Mutating a minibinder against an Azospirillum protein

The target, a carboxymuconolactone decarboxylase-like domain-containing protein from Azospirillum: MTLRTRMRTMAFRLTVATGAPALYAAMYATTKAIRSSGLPAGLIHLVDLRVSQINGCAYCIDMHSKEARNEGQSDERIAALSGWERLDLFLPDERAAFAWAEVLTRNRHDRIDAAHREMQRHFGTEQIAALTVAVAQINAWNRVGIAQHVEGTAVGVAA

The starting binder, 79 residues long: NDDDGDDGEFRREYRRFMRTGRRVLAALRRRGQTEPAKLAEVLIEQASDTPSAMPMLRAAMIIALRQNNLDDLAELLIQ

Folding the sequences together gives this model.
């Protein structure tokens, strides 16, 4: 059995793209709009990765780690992201974005006002709105990824 | 993560998918396969924007083609 054969055999619980193609296309259209919103692409990929870590989507973590690297993020910053608060590797605007993403993902209603004030120190109104939609969107994609992929069968399962 | 061998193999697989996927899309359009063609177009565009998703997108396209009795086109993506 070759690596090519193993890579073509992915285990899915379900496939949203084939089962609900119009809904899948609508989700992807929102992703495209976020990428055209004026937010830095590197920030979007780090936020996508951080939210995916919180939600425990193994497929999403692997994918967004690779996309962050492709956009020029260092392996050090990618590896450190889950501990961002304790590390001096991220800029103040990045830290504000991570805090915003975390409070929204974890539904920390008691922390939202403070996180929003920190966002306002670094981002304009349109950027905050766009990042808020980006956080909601990655949470939705994480649910799709978790529903679709059989655990332990992430891309590149071949040893 | 700086293994050039793995990156090189992925880039070759990615380019093959983009080339073959576009051929499949053209064939779907020629055969009047409207709904499979709409999905293939979305999957190809997503692979262009997000290369690391290519293996999942290829798998979804193969599944869709087989569900529509288009196995000859699905075989192009497997090669």
């Amino acid at each position: 059995m070759t690596l090519r054969t193993r890579m073509r055999t992915m285990a899915f619980r379900l496939t949203v793209a084939t089962g609900a193609p119009a809904l899948y296309a609508a989700m992807y259209a929102t992703t495209k709009a976020i990428r055209s919103s004026g937010l830095p692409a590197g920030l979007i990929h780090l936020v996508d990765l951080r939210v995916s870590q919180i939600n425990g989507c193994a497929y999403c973590i692997d994918m967004h780690s690779k996309e962050a690297r492709n956009e020029g993020q260092s392996d050090e910053r990618i590896a450190a992201l889950s501990g961002w608060e304790r590390l001096d590797l991220f800029l103040p605007d990045e830290r504000a974005a991570f805090a915003w993403a975390e409070v929204l993902t974890r539904n920390r209603h008691d922390r939202i006002d403070a996180a929003h004030r920190e966002m306002q120190r670094h981002f304009g109104t349109e950027q905050i709105a766009a990042l808020t939609v980006a956080v909601a969107q990655i949470n939705a994609w994480n649910r799709v990824g978790i529903a679709q992929h059989v655990e332990g069968t992430a891309v590149g399962v071949a040893a | 993560n700086d293994d050039d061998g793995d990156d090189g193999e992925f880039r070759r697989e990615y380019r093959r998918f983009m080339r073959t996927g576009r051929r499949v899309l053209a064939a779907l359009r020629r055969r009047g396969q409207t709904e499979p063609a709409k999905l293939a177009e979305v999957l190809i565009e997503q692979a262009s924007d997000t290369p690391s998703a290519m293996p999942m997108l290829r798998a979804a396209m193969i599944i869709a083609l087989r569900q529509n009795n288009l196995d000859d086109l699905a075989e192009l993506l497997i090669q």

The binder's second and third helices face a mostly helical site. It includes the target's aromatic Phe12, Tyr24, Tyr28 and Tyr59 and its charged Lys32, Arg35, Lys66 and Glu67. All structures and outcomes here are computed predictions, untested by experiment. Each round mutates the current lead, initially the starting binder.

1. Binder Leu39, in helix 2, rests on target Ala17 and Pro21, and binder Ala59, in helix 3, on target Phe12. How would Leu39 to Phe with Ala59 to Trp change the interaction? It is predicted to weaken greatly, and no reliable pose emerges. The rings may crowd these spots, though neither is tested alone.

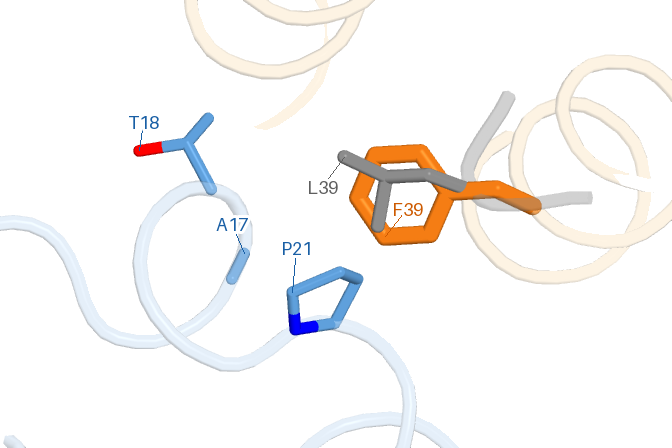
Leu39 to Phe near target Ala17, Thr18 and Pro21, with the old side chain gray, the new one orange and target residues blue. Dashes in these pictures mark polar contacts in a single prediction; a bond that most other predictions lack is treated as absent in the text.

2. In helix 3, binder Ser52 hydrogen-bonds to target Glu67 and the Met63 backbone and touches Lys66. Binder Met56 lies against target Phe12 and Tyr59. Should Ser52 to Ala with Met56 to Gln bind worse than the current lead? Yes, worse binding is expected. Ala52 keeps only its backbone hydrogen bond, and binder Thr50 leaves target Met63. Gln56 retains both neighbors and hydrogen-bonds to target Tyr59, but an amide may suit these rings less well than methionine.

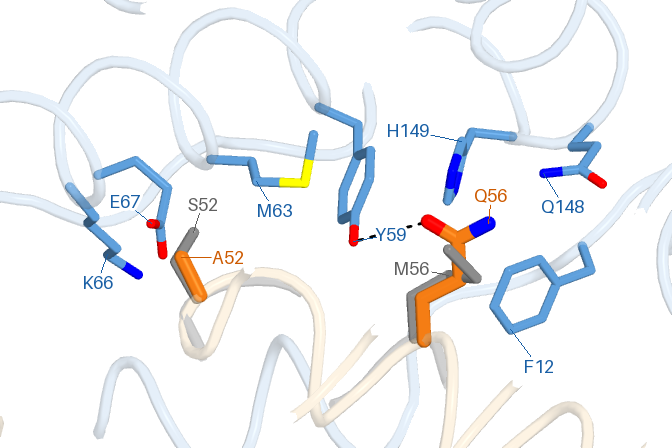
Ser52 to Ala and Met56 to Gln, with target Phe12, Tyr59, Met63 and Glu67.

3. Also in helix 3, binder Ala53 grazes target Tyr59 and Met63, while binder Ile63 meets target Phe12 and Thr18. Does Ala53 to Val with Ile63 to Phe hurt binding? Yes, predicted binding suffers badly. The binder cannot be placed with confidence, perhaps because one or both larger side chains lack room.

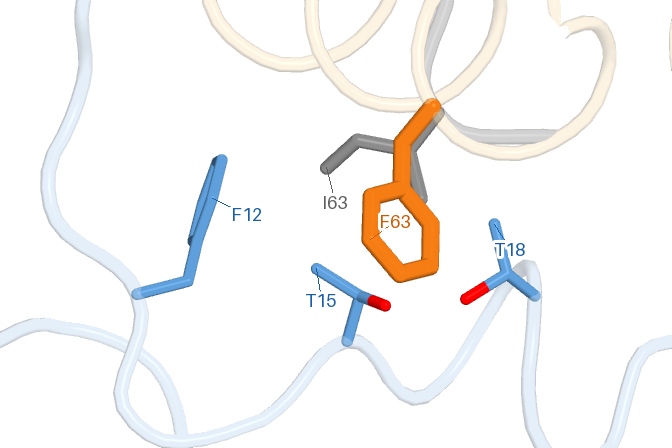
Ile63 to Phe, laid onto the earlier design's pose, with target Phe12, Thr15 and Thr18.

4. Binder Glu45, in helix 2, forms a salt bridge with target Lys32, lies against target Tyr28 and hydrogen-bonds to it through the backbone. Binder Ile78, in helix 4, has no lasting target contact. Does Glu45 to Arg with Ile78 to Val make the binder less effective? Yes, it is predicted to be less effective, and its pose is uncertain. Arginine could repel target Lys32, though the two mutations are not separated.

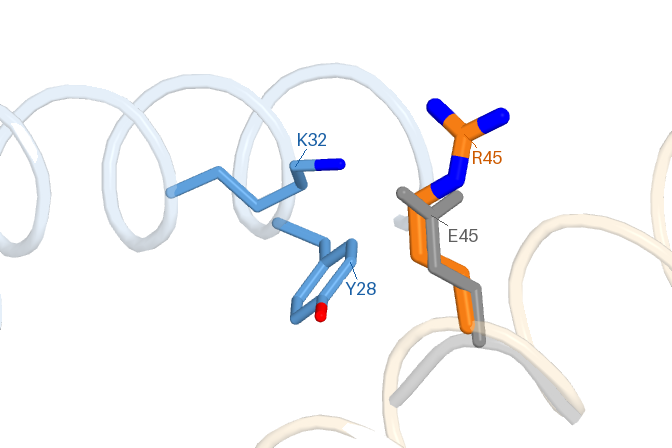
Glu45 to Arg beside target Tyr28 and Lys32.

5. Does binder Glu45 to Gln alone, opposite target Lys32, make the association less stable? Yes, the modelled association is less stable, with no dependable pose. Glutamine keeps glutamate's size but lacks its charge, which suggests that the salt bridge matters.

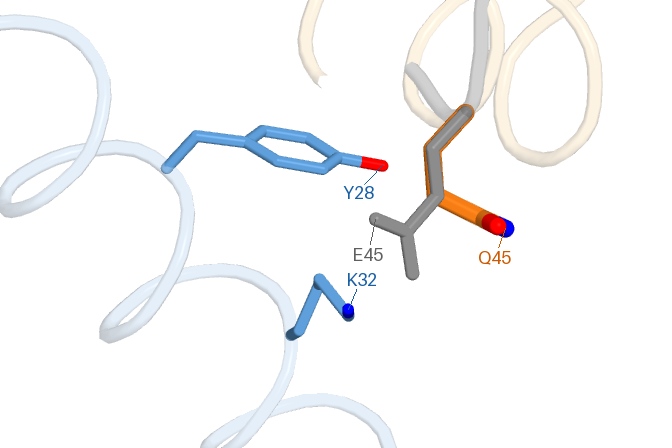
Glu45 to Gln beside target Tyr28 and Lys32.

6. How would binder Ala53 to Val alone, by target Tyr59 and Met63, change the interaction? It is predicted to weaken it, leaving the pose unresolved. Branched valine may fit poorly here and is less comfortable in a helix. The loss is smaller than in round 3, so Phe63 probably added to that one.

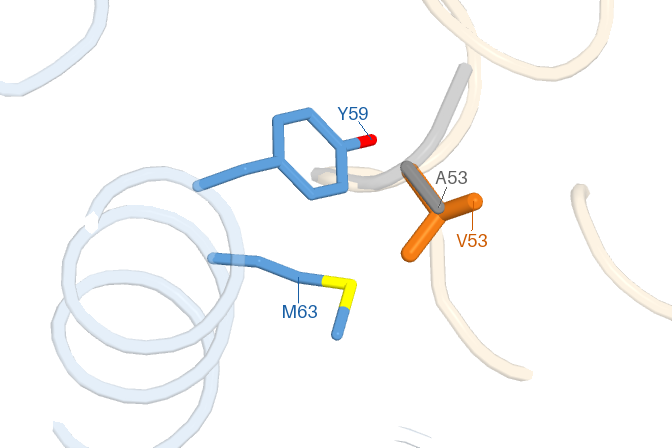
Ala53 to Val near target Tyr59 and Met63.

7. Binder Asp49, in helix 2, hydrogen-bonds to target Tyr28, whereas binder Glu13, in helix 1, makes no steady contact. Should Glu13 to Asn with Asp49 to Glu bind worse? Yes, far worse by prediction, and without a trustworthy pose. An extra methylene could misplace the carboxylate at 49, but that mutation is not isolated.

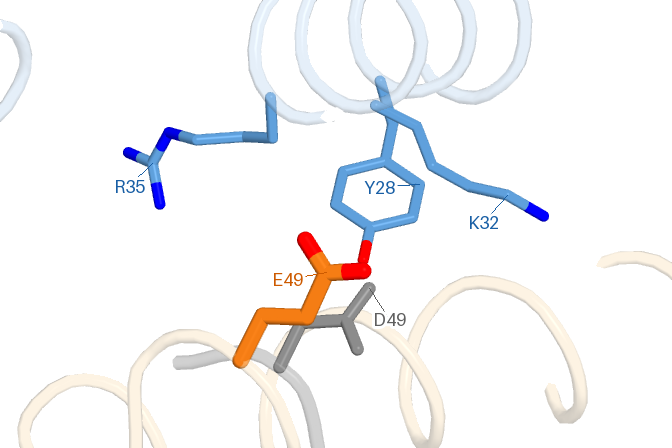
Asp49 to Glu with target Tyr28, Lys32 and Arg35.

8. Binder Ile78 has no regular partner on the target. Does Ile78 to Glu hurt binding? No, it is predicted to be essentially neutral. Glu78 finds no partner either, which probably explains the tolerance. The current lead stays.

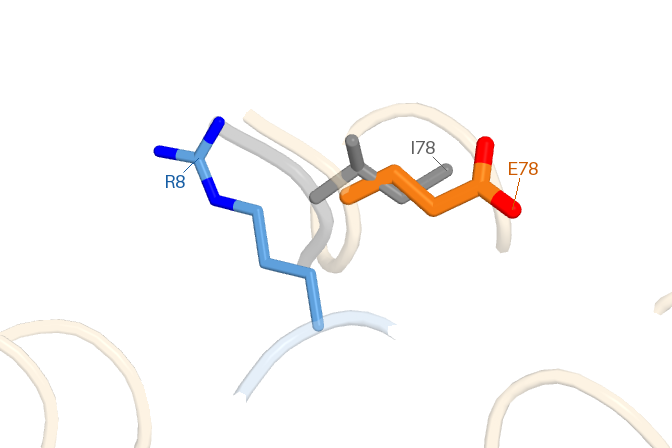
Ile78 to Glu, with target Arg8.

9. Does binder Leu39 to Val, against target Ala17 and Pro21, make the binder less effective? Yes, computed binding is weaker and the placement unclear. Valine may fall short where phenylalanine may have been too bulky, suggesting a preference for leucine's shape.

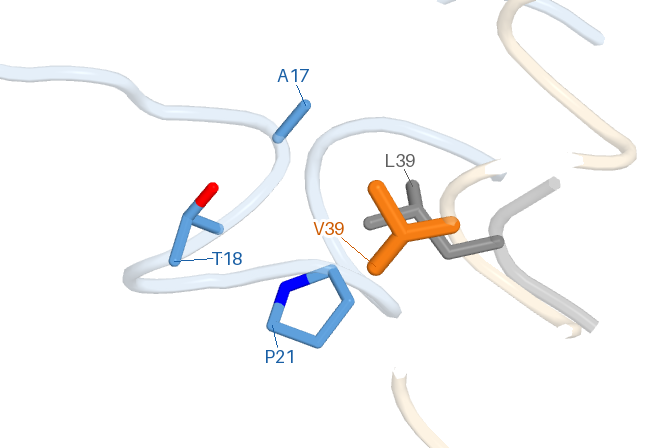
Leu39 to Val near target Ala17, Thr18 and Pro21.

10. Binder Glu45 pairs with target Lys32, and binder Gln46 hydrogen-bonds to target Tyr24 while leaning on Tyr28. Does Glu45 to Met with Gln46 to Tyr destabilize the association? Yes, a large loss of stability is predicted, and no convincing pose forms. Methionine cannot make the salt bridge, and the new ring may also crowd the target's tyrosines.

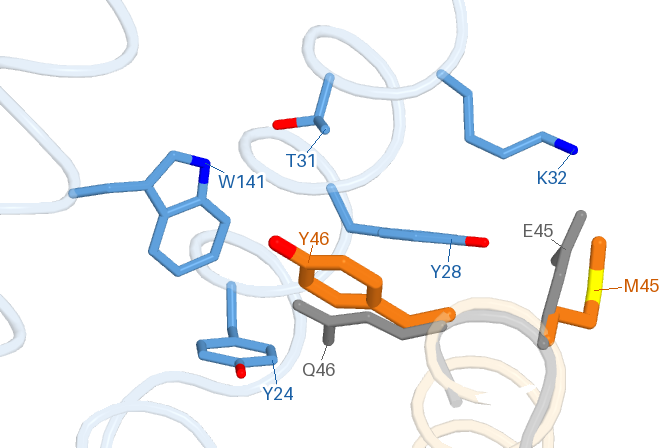
Glu45 to Met and Gln46 to Tyr, with target Tyr24, Tyr28, Lys32 and Trp141.

11. Binder Gln46 hydrogen-bonds to target Tyr24, and binder Ser52 to target Met63 and Glu67. How would Gln46 to Met with Ser52 to Ala change the interaction? It is predicted to strengthen greatly, and this becomes the current lead. Met46 nestles against target Tyr24 and Tyr28. Ala52 sits against target Met63, Lys66 and Glu67, keeping its backbone bond to Glu67. Binder Val42 loses target Tyr24, and binder Thr50 loses target Met63. Nonpolar packing may outweigh the surrendered hydrogen bonds, but neither mutation can take sole credit. Ala52 also appears in round 2, making Gln56 the likelier liability there.

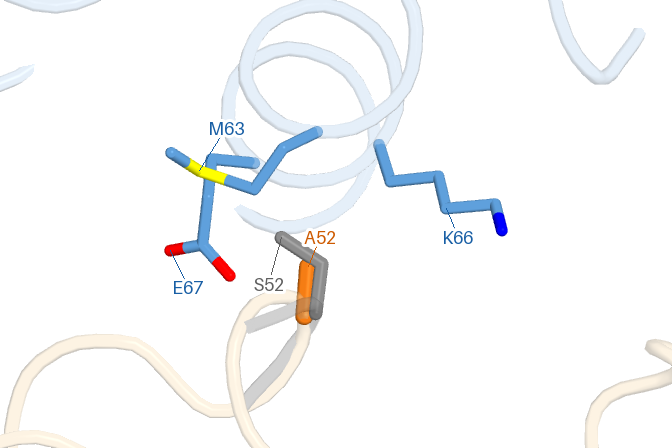
Ser52 to Ala with target Met63, Lys66 and Glu67.

12. Binder Asp4, in a loop, has no steady contact, and binder Ala53 skims target Tyr59 and Met63. Should Asp4 to Asn with Ala53 to Gly bind worse? Yes, it is expected to bind worse than the current lead. The contacts are essentially unchanged and do not explain why. Glycine, like valine, favors helices less than alanine does, though Asn4 may contribute.

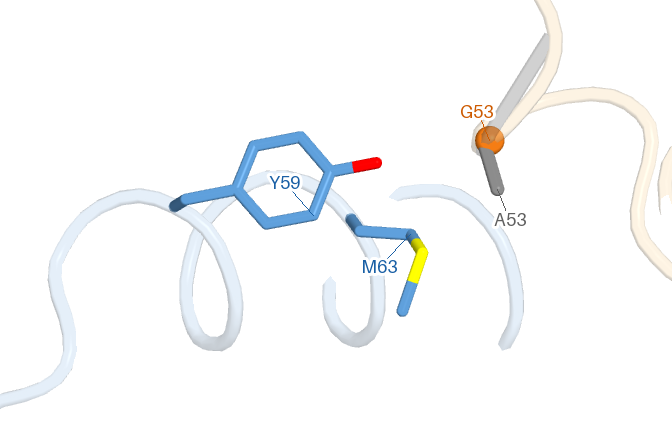
Ala53 to Gly near target Tyr59 and Met63.

13. Binder Val42, in helix 2, now rests on target Ala25. Does Val42 to Leu hurt binding? No, it is predicted to help, and it is carried forward. Leu42 keeps target Ala25 and also reaches Tyr28, although binder Glu45 loses its backbone bond to that tyrosine. The longer side chain probably covers the ring better.

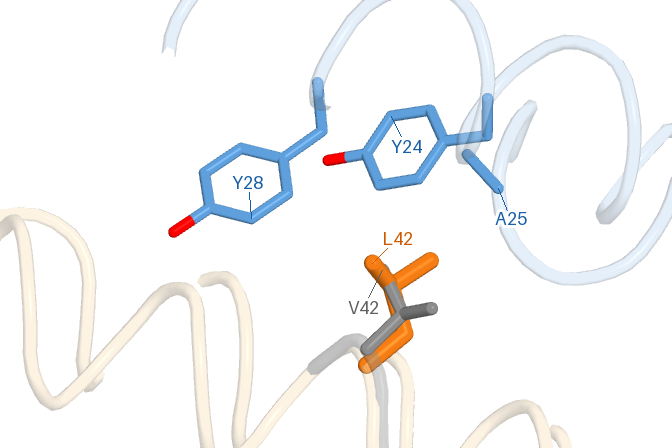
Val42 to Leu with target Tyr24, Ala25 and Tyr28.

14. Binder Ala60, in helix 3, only brushes target Ala17 and Thr18. Does Ala60 to Ile make the binder less effective? No, it is predicted to be more effective, and this becomes the current lead. Ile60 adds light contacts with target Phe12, Thr15 and Tyr24, and binder Arg58 now meets target Met7. Isoleucine may fill spare space, though such faint contacts leave the reason uncertain.

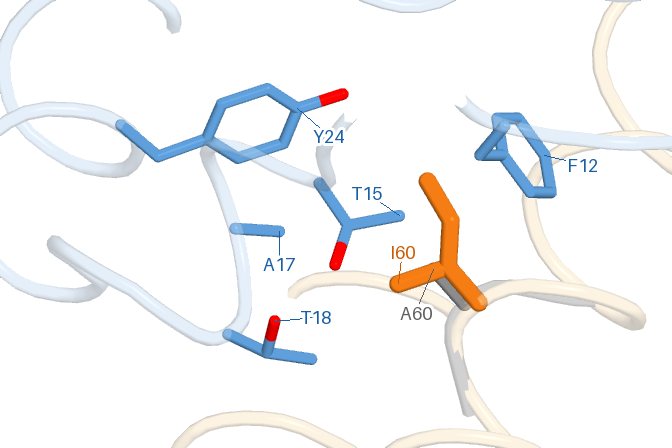
Ala60 to Ile among target Phe12, Thr15, Ala17, Thr18 and Tyr24.

15. Binder Ala52 lies against target Met63, Lys66 and Glu67. Does Ala52 to Met make the association less stable? No, predicted stability is about the same, and alanine stays. Met52 trades target Met63 for Asn70 and keeps the backbone bond to Glu67, so the exchange may simply balance out.

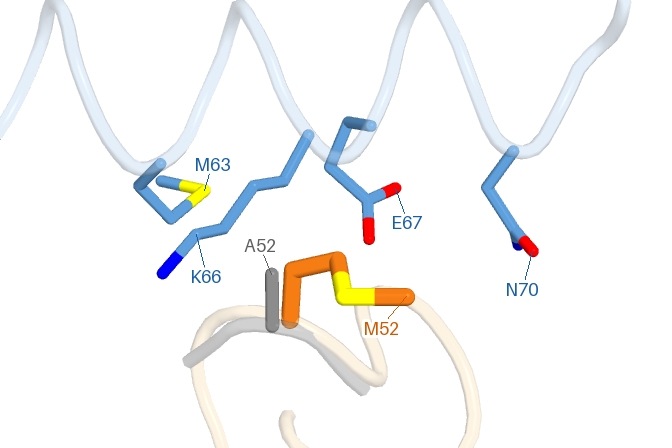
Ala52 to Met with target Met63, Lys66, Glu67 and Asn70.

16. Binder Glu13 has no lasting contact with the target. How would Glu13 to Asp change the interaction? Little change is predicted, and the current lead stands. Asp13 keeps the charge and is likewise unpartnered. Binder Arg58 loses target Met7, which suggests that this contact is dispensable.

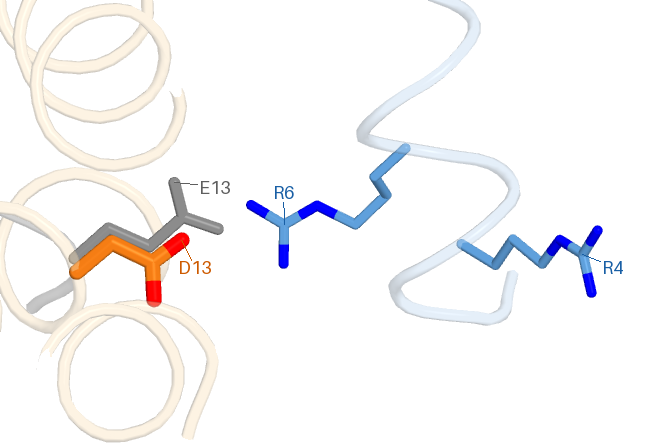
Glu13 to Asp, with target Arg4 and Arg6.

17. Binder Leu43, in helix 2, just reaches target Tyr24, and binder Glu13 remains unpartnered. Should Glu13 to Ser with Leu43 to Ser bind worse? Yes, weaker binding is predicted. Neither serine holds a target contact. Binder Leu42 gains target Tyr24, but binder Leu39 loses target Ala17 and Thr18, and binder Arg58 loses target Met7. Leu43 may brace its neighbors, although Ser13 could share the blame.

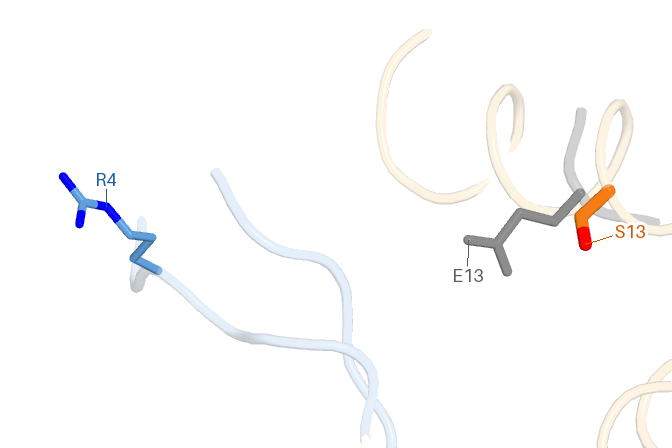
Glu13 to Ser, with target Arg4.

The best design comes from round 14 and carries Val42 to Leu, Gln46 to Met, Ser52 to Ala and Ala60 to Ile. It is predicted to bind far better than the starting binder, with a confidently modelled interface.

Its sequence: NDDDGDDGEFRREYRRFMRTGRRVLAALRRRGQTEPAKLAELLIEMASDTPAAMPMLRAIMIIALRQNNLDDLAELLIQ

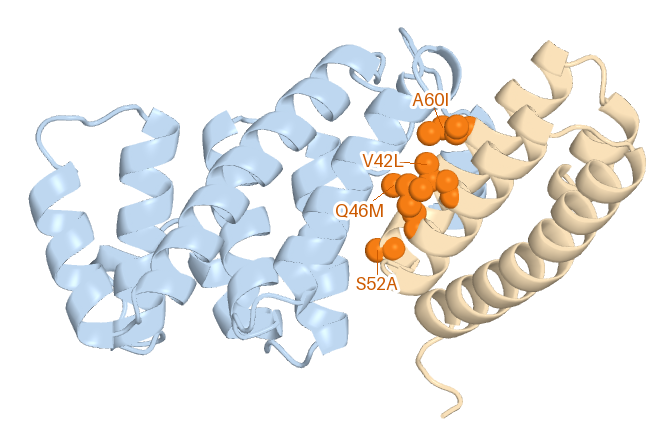
The final complex, with the target pale blue, the binder pale orange and side chains that differ from the start as orange spheres.

For this target, the predictions favor well-fitted nonpolar side chains around a few polar anchors. In binder helix 2, they favor Leu39 against target Ala17 and Thr18, Leu42 against target Ala25 and Tyr28, and Met46 against target Tyr24 and Tyr28. The anchors are a negative charge at binder position 45 for target Lys32, binder Asp49 for target Tyr28, and the untested binder Thr50 for target Arg35.

In binder helix 3, Met56, Ala59 and Ile63 gather around target Phe12, with isoleucine preferred to alanine at 60. Position 52 accepts alanine or methionine while its backbone bonds to target Glu67, and 53 appears to suit alanine.

The predictions disfavor removing the charge at binder position 45 or placing valine at 39 or 53. On the weaker evidence of paired mutations, they also discourage aromatic rings at 39, 46, 59 and 63, polar residues at 43 and 56, glutamate at 49 and glycine at 53.